The target was a C-type lectin domain-containing protein from Atherinomorphae.

Target sequence: MYTSIYIKNVFLHVFLLLQTLFLLTTDKSFQQGWVYFGSSLYFISSTKLPWLQSRDDCQQRGADLVIINSKEEQNFMGKFHRLTWIGLTHKAETMKWNWVDGTLLTESYWGQGEPNGHTTRNITCVEIRFFQQENSWNDIRCYEQNFWICEKNAL

Starting binder: DEERRELLRMRYVYAKRAAADLMEAGEELLRMEEEGDGEEDEDERRERERLERKFEAAYEFIKWMHDGPRDLEELERAYREYQRAMR

Predicted structure:
């Protein structure tokens, strides 16, 4: 037997879901193939580019390469099942991992044995490689070609 | 492209129809609870259970629309199945 509190909560949830679906039909970003998750819109490439060119593409779309801020966001990235650039690089000058917005890496999802330092004297970039598992990141040379994901705020 | 735009449009159209069904069943369930005196006969129980099935079927369908059918064929098949559940 359903309680009145449950029924009213479902009404509210359905109202919010309809608002989201309506935005998908009218918002230019959604019509251009952006996918909504959390508070952000994501564009998943259908082609491969080196990291820097992938970033340029995102910036031309009014976005930047994805920054992973949560476990939920990391798990969402894995659903595309592709070798994929994210917005993280190792800067030789600082010897630190930085996101494209300049912030330092804190929470990470490195694959087993990663980062392994194969390119310790070069600038390295981060890909989602082991996308069937949560800990999926790998460090590789930035000139390799991968798919990429752009992120921009939904509001 | 045109197929993707049509998919997005029909997702909203069918979700809106299911939301109307959900609200109709939900409002009647709320009315039955408010107007009842705490004793429910067999006919009232059957009607309540029927409305609860319809309410939940509509809710599950709307939630599935939010996760996104992959193409129009999948969407149309799912909507036909939903309509059967609402009988």
């Amino acid at each position: 037997m359903y309680t009145s509190i449950y029924i009213k909560n479902v009404f509210l949830h359905v109202f919010l879901l309809l608002q989201t679906l309506f935005l998908l039909t009218t918002d230019k970003s959604f019509q251009q193939g952006w996918v909504y998750f959390g508070s952000s819109l994501y564009f998943i490439s259908s082609t491969k580019l080196p990291w820097l060119q992938s970033r340029d593409d995102c910036q031309q779309r009014g976005a930047d390469l994805v920054i992973i801020n949560s476990k939920e966001e990391q798990n969402f990235m894995g659903k595309f099942h592709r070798l994929t650039w994210i917005g993280l690089t190792h800067k030789a000058e600082t010897m630190k991992w930085n996101w494209v917005d300049g912030t330092l890496l804190t929470e990470s999802y490195w694959g087993q044995g990663e980062p392994n330092g194969h390119t310790t004297r070069n600038i390295t970039c981060v890909e989602i490689r082991f996308f069937q598992q949560e800990n999926s990141w790998n460090d590789i040379r930035c000139y390799e070609q991968n798919f990429w994901i752009c992120e921009k705020n939904a509001l | 492209d045109e197929e993707r735009r049509e998919l997005l449009r029909m997702r909203y159209v069918y979700a809106k129809r299911a939301a109307a069904d959900l609200m109709e069943a939900g409002e009647e369930l709320l009315r039955m609870e408010e107007e009842g005196d705490g004793e429910e006969d067999e006919d009232e129980r059957r009607e309540r259970e029927r409305l609860e099935r319809k309410f939940e079927a509509a809710y599950e369908f709307i939630k599935w629309m939010h996760d996104g059918p992959r193409d129009l064929e999948e969407l149309e098949r799912a909507y036909r199945e939903y309509q059967r559940a609402m009988r």

All structures were modelled, and every effect on binding is a prediction drawn from them rather than a measurement.

## Variant 1: A15F, L22M, I62Y

A15F and L22M altered binder helix 1, where A15 had grazed target L18 and L21, and L22 had rested against target V10, F11 and V14. I62Y replaced a helix 2 contact with target V14 and L17. Predicted binding was far weaker than for the incumbent, the starting design. No reliable pose emerged. Two added rings may have crowded the target's helix, although no mutation was isolated.

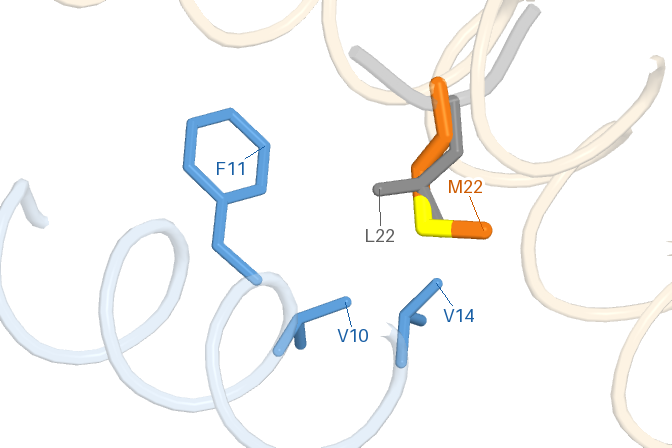
Binder L22M beside target V10, F11 and V14, with the old side chain gray, the new one orange and target residues blue. Throughout, dashed lines are the polar contacts of just the one model drawn; the text counts only contacts that most of the models share.

## Variant 2: L22V, E40W, F55K

L22V shortened the side chain facing target V10, F11 and V14, and E40W changed a loop residue that had skimmed target M1. F55K removed a helix 2 ring lying against target Y2, I7, V10 and F11. The variant lost predicted affinity. Its placement was uncertain, but a charged lysine and a shorter valine plausibly suited this nonpolar patch poorly.

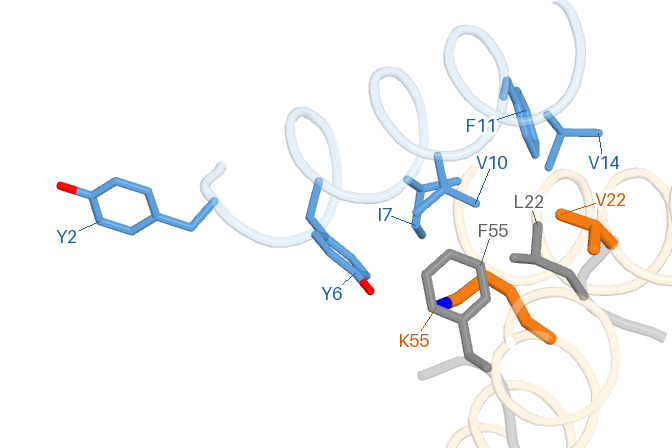
Binder F55K and L22V with target Y2, I7, V10, F11 and V14.

## Variant 3: E52K, F55M, Y59W

E52K, F55M and Y59W all lay on helix 2. Binder E52 had hydrogen-bonded to the backbone of target Y2, F55 had covered the neighbouring nonpolar patch, and Y59 had met target V10, H13 and V14, hydrogen-bonding to the histidine. Against the target, the variant was predicted to perform worse than the incumbent. Without a dependable pose, the loss of two hydrogen-bonding groups was only a possible explanation.

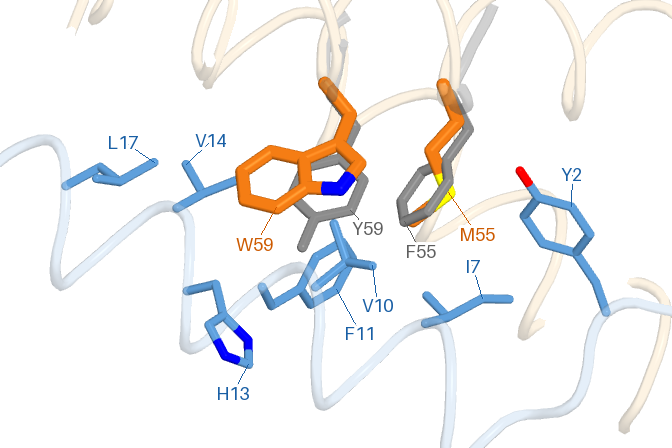
Binder Y59W and F55M with target Y2, I7, V10, F11, H13 and V14.

## Variant 4: L22K, E27R, E40L

L22K and E27R put positive charges at two helix 1 positions that had touched target F11, while E40L changed the loop near target M1. Modelled binding was much weaker than the incumbent's. The binder could not be placed confidently; burying lysine against target V10, F11 and V14 was a likely cost.

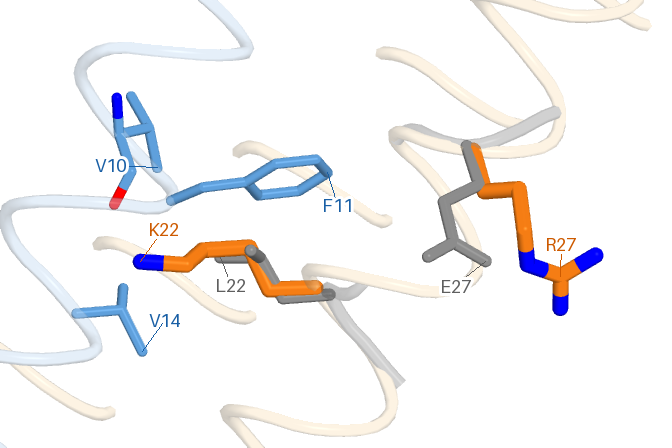
Binder L22K and E27R, laid onto the earlier pose, beside target V10, F11 and V14.

## Variant 5: Y12I

Y12I replaced a helix 1 tyrosine that had leaned on target L21, F22 and T25. It brought a gain in predicted affinity, and the variant became the incumbent. The isoleucine touched only target L21. Binder L8 gained target T25 and F30, and binder R70 reached target K79, while binder A19 lost target L18. The smaller side chain may have let the helix settle more favourably.

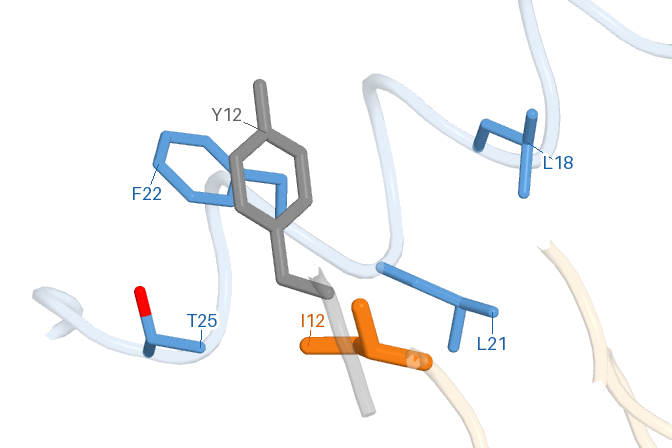
Binder Y12I with target L18, L21, F22 and T25.

## Variant 6: W64R, E76D, R80A

W64R on helix 2, with E76D and R80A on helix 3, changed residues lacking any persistent target contact. In the predictions, the variant performed on par with the incumbent, which was retained. The replacements also stayed clear of the target, probably explaining the parity. Binder H66 exchanged packing for a hydrogen bond at target T20, and binder K63 lost target H13.

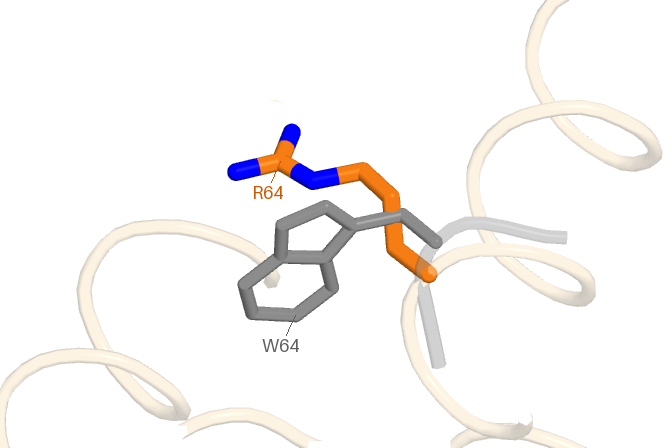
Binder W64R, with no target residue close enough to draw.

## Variant 7: E52F, Y59E, R70H

E52F and Y59E replaced the hydrogen-bond partners of target Y2 and H13, and R70H changed a loop residue touching target K79. Predicted binding was weaker than the incumbent's. Binder F52 only brushed target Y6, while binder H70 met target F76 and K79. Binder E59 kept target V10 and hydrogen-bonded to target Y6, but gave up target H13 and V14. Other contacts with target M1 and Y2 also disappeared, suggesting a looser hold on the target's N-terminus.

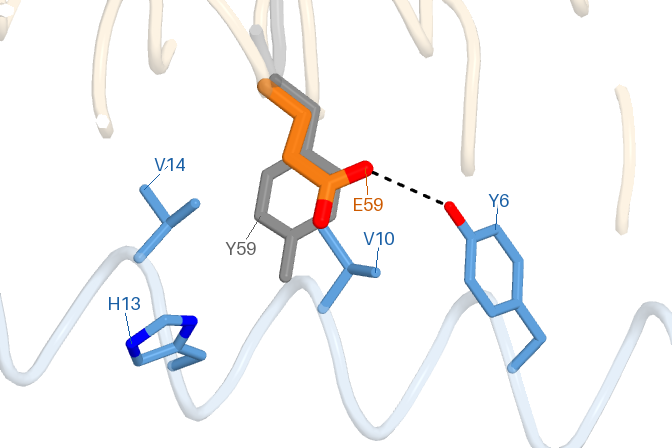
Binder Y59E with target Y6, V10, H13 and V14.

## Variant 8: R80A

R80A alone truncated a helix 3 arginine that had no stable target partner. The result was approximate parity in predicted affinity, and the mutation was not kept. Alanine made no lasting contact either, consistent with a position outside this incumbent's interface.

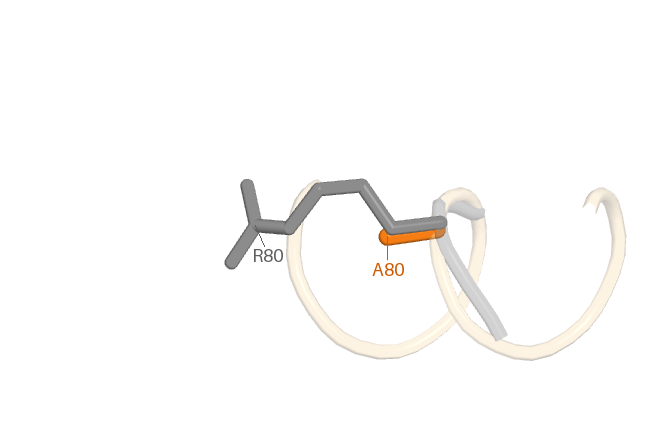
Binder R80A, with the old binder laid onto the new pose and no target residue near enough to draw.

## Variant 9: L8M, G26Q, R48H

L8M and G26Q altered helix 1, where L8 had contacted target L24, T25 and F30, and G26 had lain just within reach of target I7 and F11. R48H changed a helix 2 contact with target M1. The variant was predicted to perform far worse against the target than the incumbent. No trustworthy pose resulted. Glutamine may not have fitted where glycine had, but the other mutations could also have contributed.

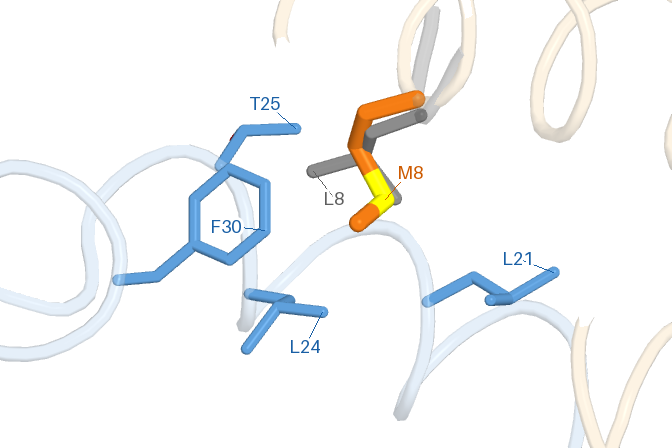
Binder L8M, laid onto the earlier pose, beside target L21, L24, T25 and F30.

## Variant 10: Y59E

Y59E, now on its own, removed the ring spanning target V10, H13 and V14. Computed binding was far weaker than the incumbent's. Glutamate again kept only target V10 and hydrogen-bonded to target Y6, which lost its bond to binder E56. The tyrosine's packing and its bond to target H13 therefore appeared important. The milder loss in variant 7 suggested some compensation from E52F, R70H or both.

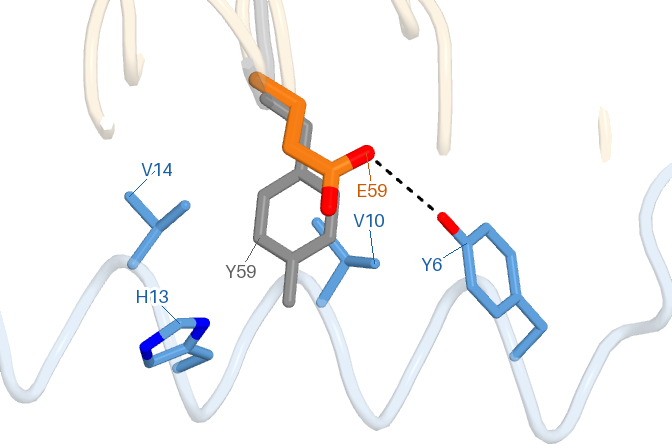
Binder Y59E beside target Y6, V10, H13 and V14.

## Variant 11: I12Y, E27A, H66F

I12Y restored tyrosine beside target L21, E27A shortened a contact with target F11, and H66F replaced a helix 2 histidine touching target L17 and T20. Predicted affinity fell. Binder Y12 met target L18, L21 and F22, binder F66 added target L21, and binder A27 scarcely reached target F11. Binder A19 regained target L18 and binder R70 lost target K79, reversing shifts seen in variant 5. Undoing Y12I probably contributed to the loss.

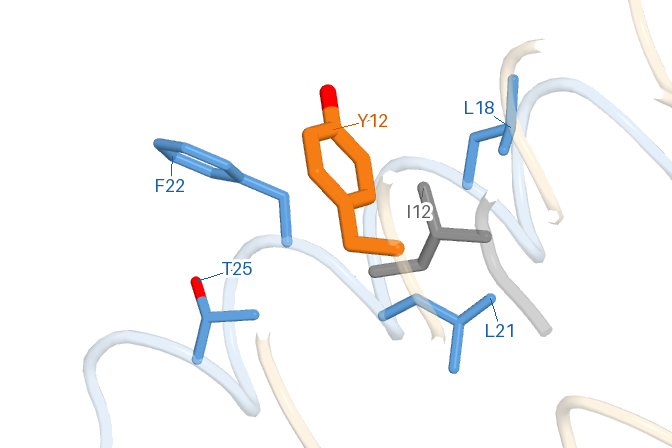
Binder I12Y with target L18, L21, F22 and T25.

## Variant 12: L22E, L30H, K63Y

L22E placed an acid opposite target V10, F11 and V14. L30H changed a helix 1 contact with target S4, I7 and K8, and K63Y a helix 2 contact with target H13. The modelled variant performed much worse than the incumbent. Its pose was unresolved, but, as in variant 4, a buried charge at binder position 22 was a plausible cause.

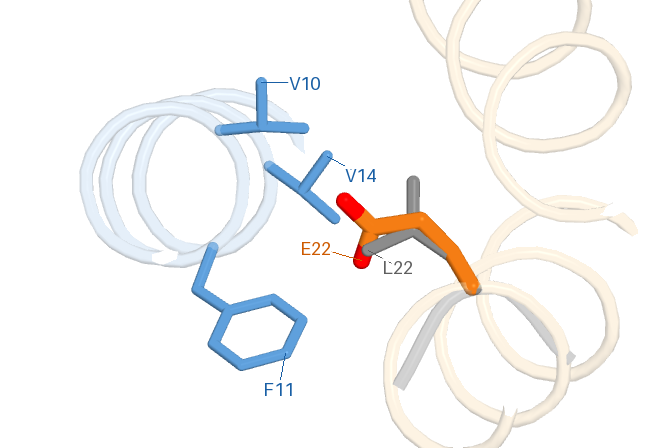
Binder L22E, laid onto the earlier pose, beside target V10, F11 and V14.

## Variant 13: L29G, F55R, R70V

L29G removed a helix 1 side chain touching target I7, F55R replaced the ring among target Y2, Y6, I7, V10 and F11, and R70V changed the contact with target K79. Relative to the incumbent, expected binding was far weaker. No convincing pose was found. As in variant 2, charge at binder position 55 probably suited the patch poorly, and glycine may also have destabilised helix 1.

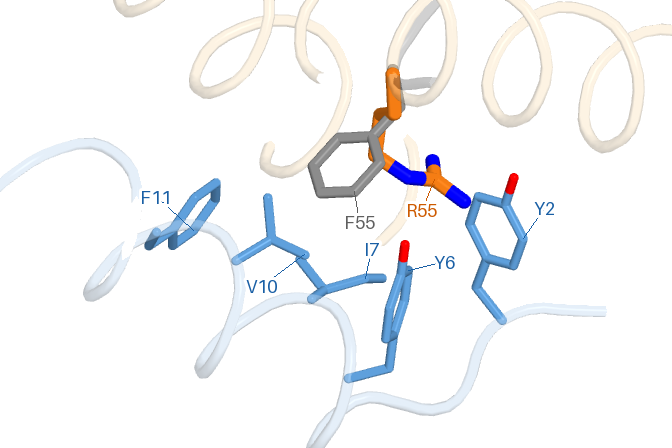
Binder F55R, laid onto the earlier pose, beside target Y2, Y6, I7, V10 and F11.

## Variant 14: R9Q, K16R, R17L

R9Q, K16R and R17L altered helix 1. Neither arginine had held a consistent target contact, and binder K16 had only grazed target L18. The variant showed a large gain in predicted affinity and became the incumbent.

Binder Q9 lay against target F30, V35 and Y36, hydrogen-bonding to the backbone of the last. Binder R16 met target F43 and bonded to the backbone of target I44, while binder L17 contacted target I44, S46 and R82. Elsewhere, binder M10 gained target F80, and binder R4 lost target F30 and G33. Engaging the target's strands through both packing and backbone hydrogen bonds probably drove the gain, although no single mutation could be credited.

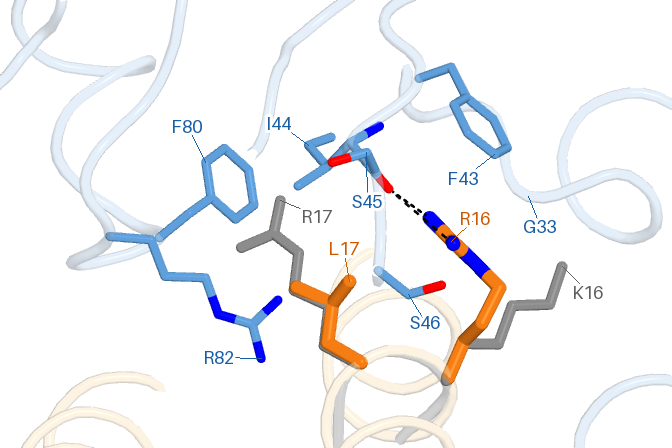
Binder K16R and R17L, with the old binder laid onto the new pose, near target F43, I44, S46 and R82.

## Variant 15: Q9L, R11I, R48F

Q9L replaced the amide bonded to the backbone of target Y36, R11I changed a helix 1 residue skimming target L21 and L24, and R48F altered the contact with target M1. Against the target, the variant was predicted to perform far worse than the incumbent. Binder L9 kept target F30 and V35 but lost target Y36. Binder I11 touched target L21, binder F48 found no steady partner, and binder I62 lost target L17. Leucine's inability to form a side-chain hydrogen bond may have explained part of the decline.

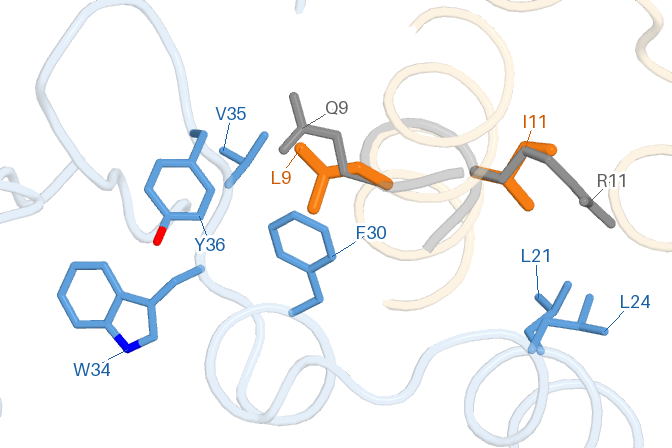
Binder Q9L and R11I with target L21, L24, F30, V35 and Y36.

## The final design

The best design was variant 14, which carried R9Q, Y12I, K16R and R17L and was predicted to bind far better than the start.

Final binder: DEERRELLQMRIVYARLAAADLMEAGEELLRMEEEGDGEEDEDERRERERLERKFEAAYEFIKWMHDGPRDLEELERAYREYQRAMR

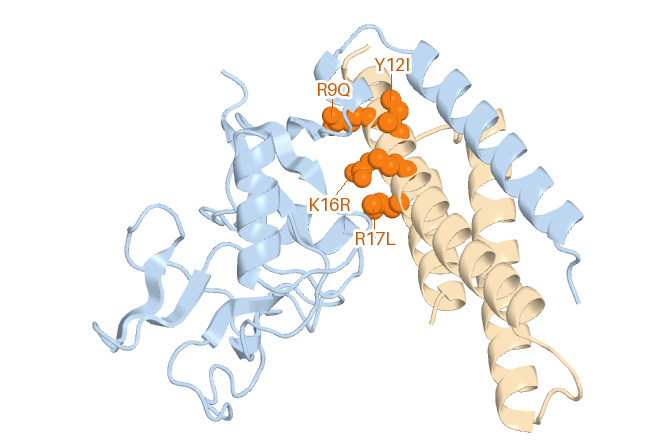
The final complex, with the target pale blue, the binder pale orange and side chains differing from the start as orange spheres.

Its confidently modelled interface also included salt bridges from binder D21 to target R82 and from binder E76 to target K79. Binder R80 now touched target H81, so the earlier tolerance of helix 3 mutations might no longer hold.

## What the predictions favoured

Along the target's N-terminal helix, the predictions favoured nonpolar side chains at binder L22 and F55, flanked by binder L29, L30 and I62, and a tyrosine at position 59 that could both pack and hydrogen-bond. At binder position 12, isoleucine was preferred to tyrosine. At the target's strands, they favoured binder Q9, R16 and L17 together, pairing hydrogen bonds to backbone with hydrophobic packing.

They disfavoured glutamate at binder position 59, and variants that put charge at 22 or 55, added bulk at 15 or 26, or removed the amide at 9. Of these preferences, only those at positions 12 and 59 rested on single mutations; the others were inferred from combinations.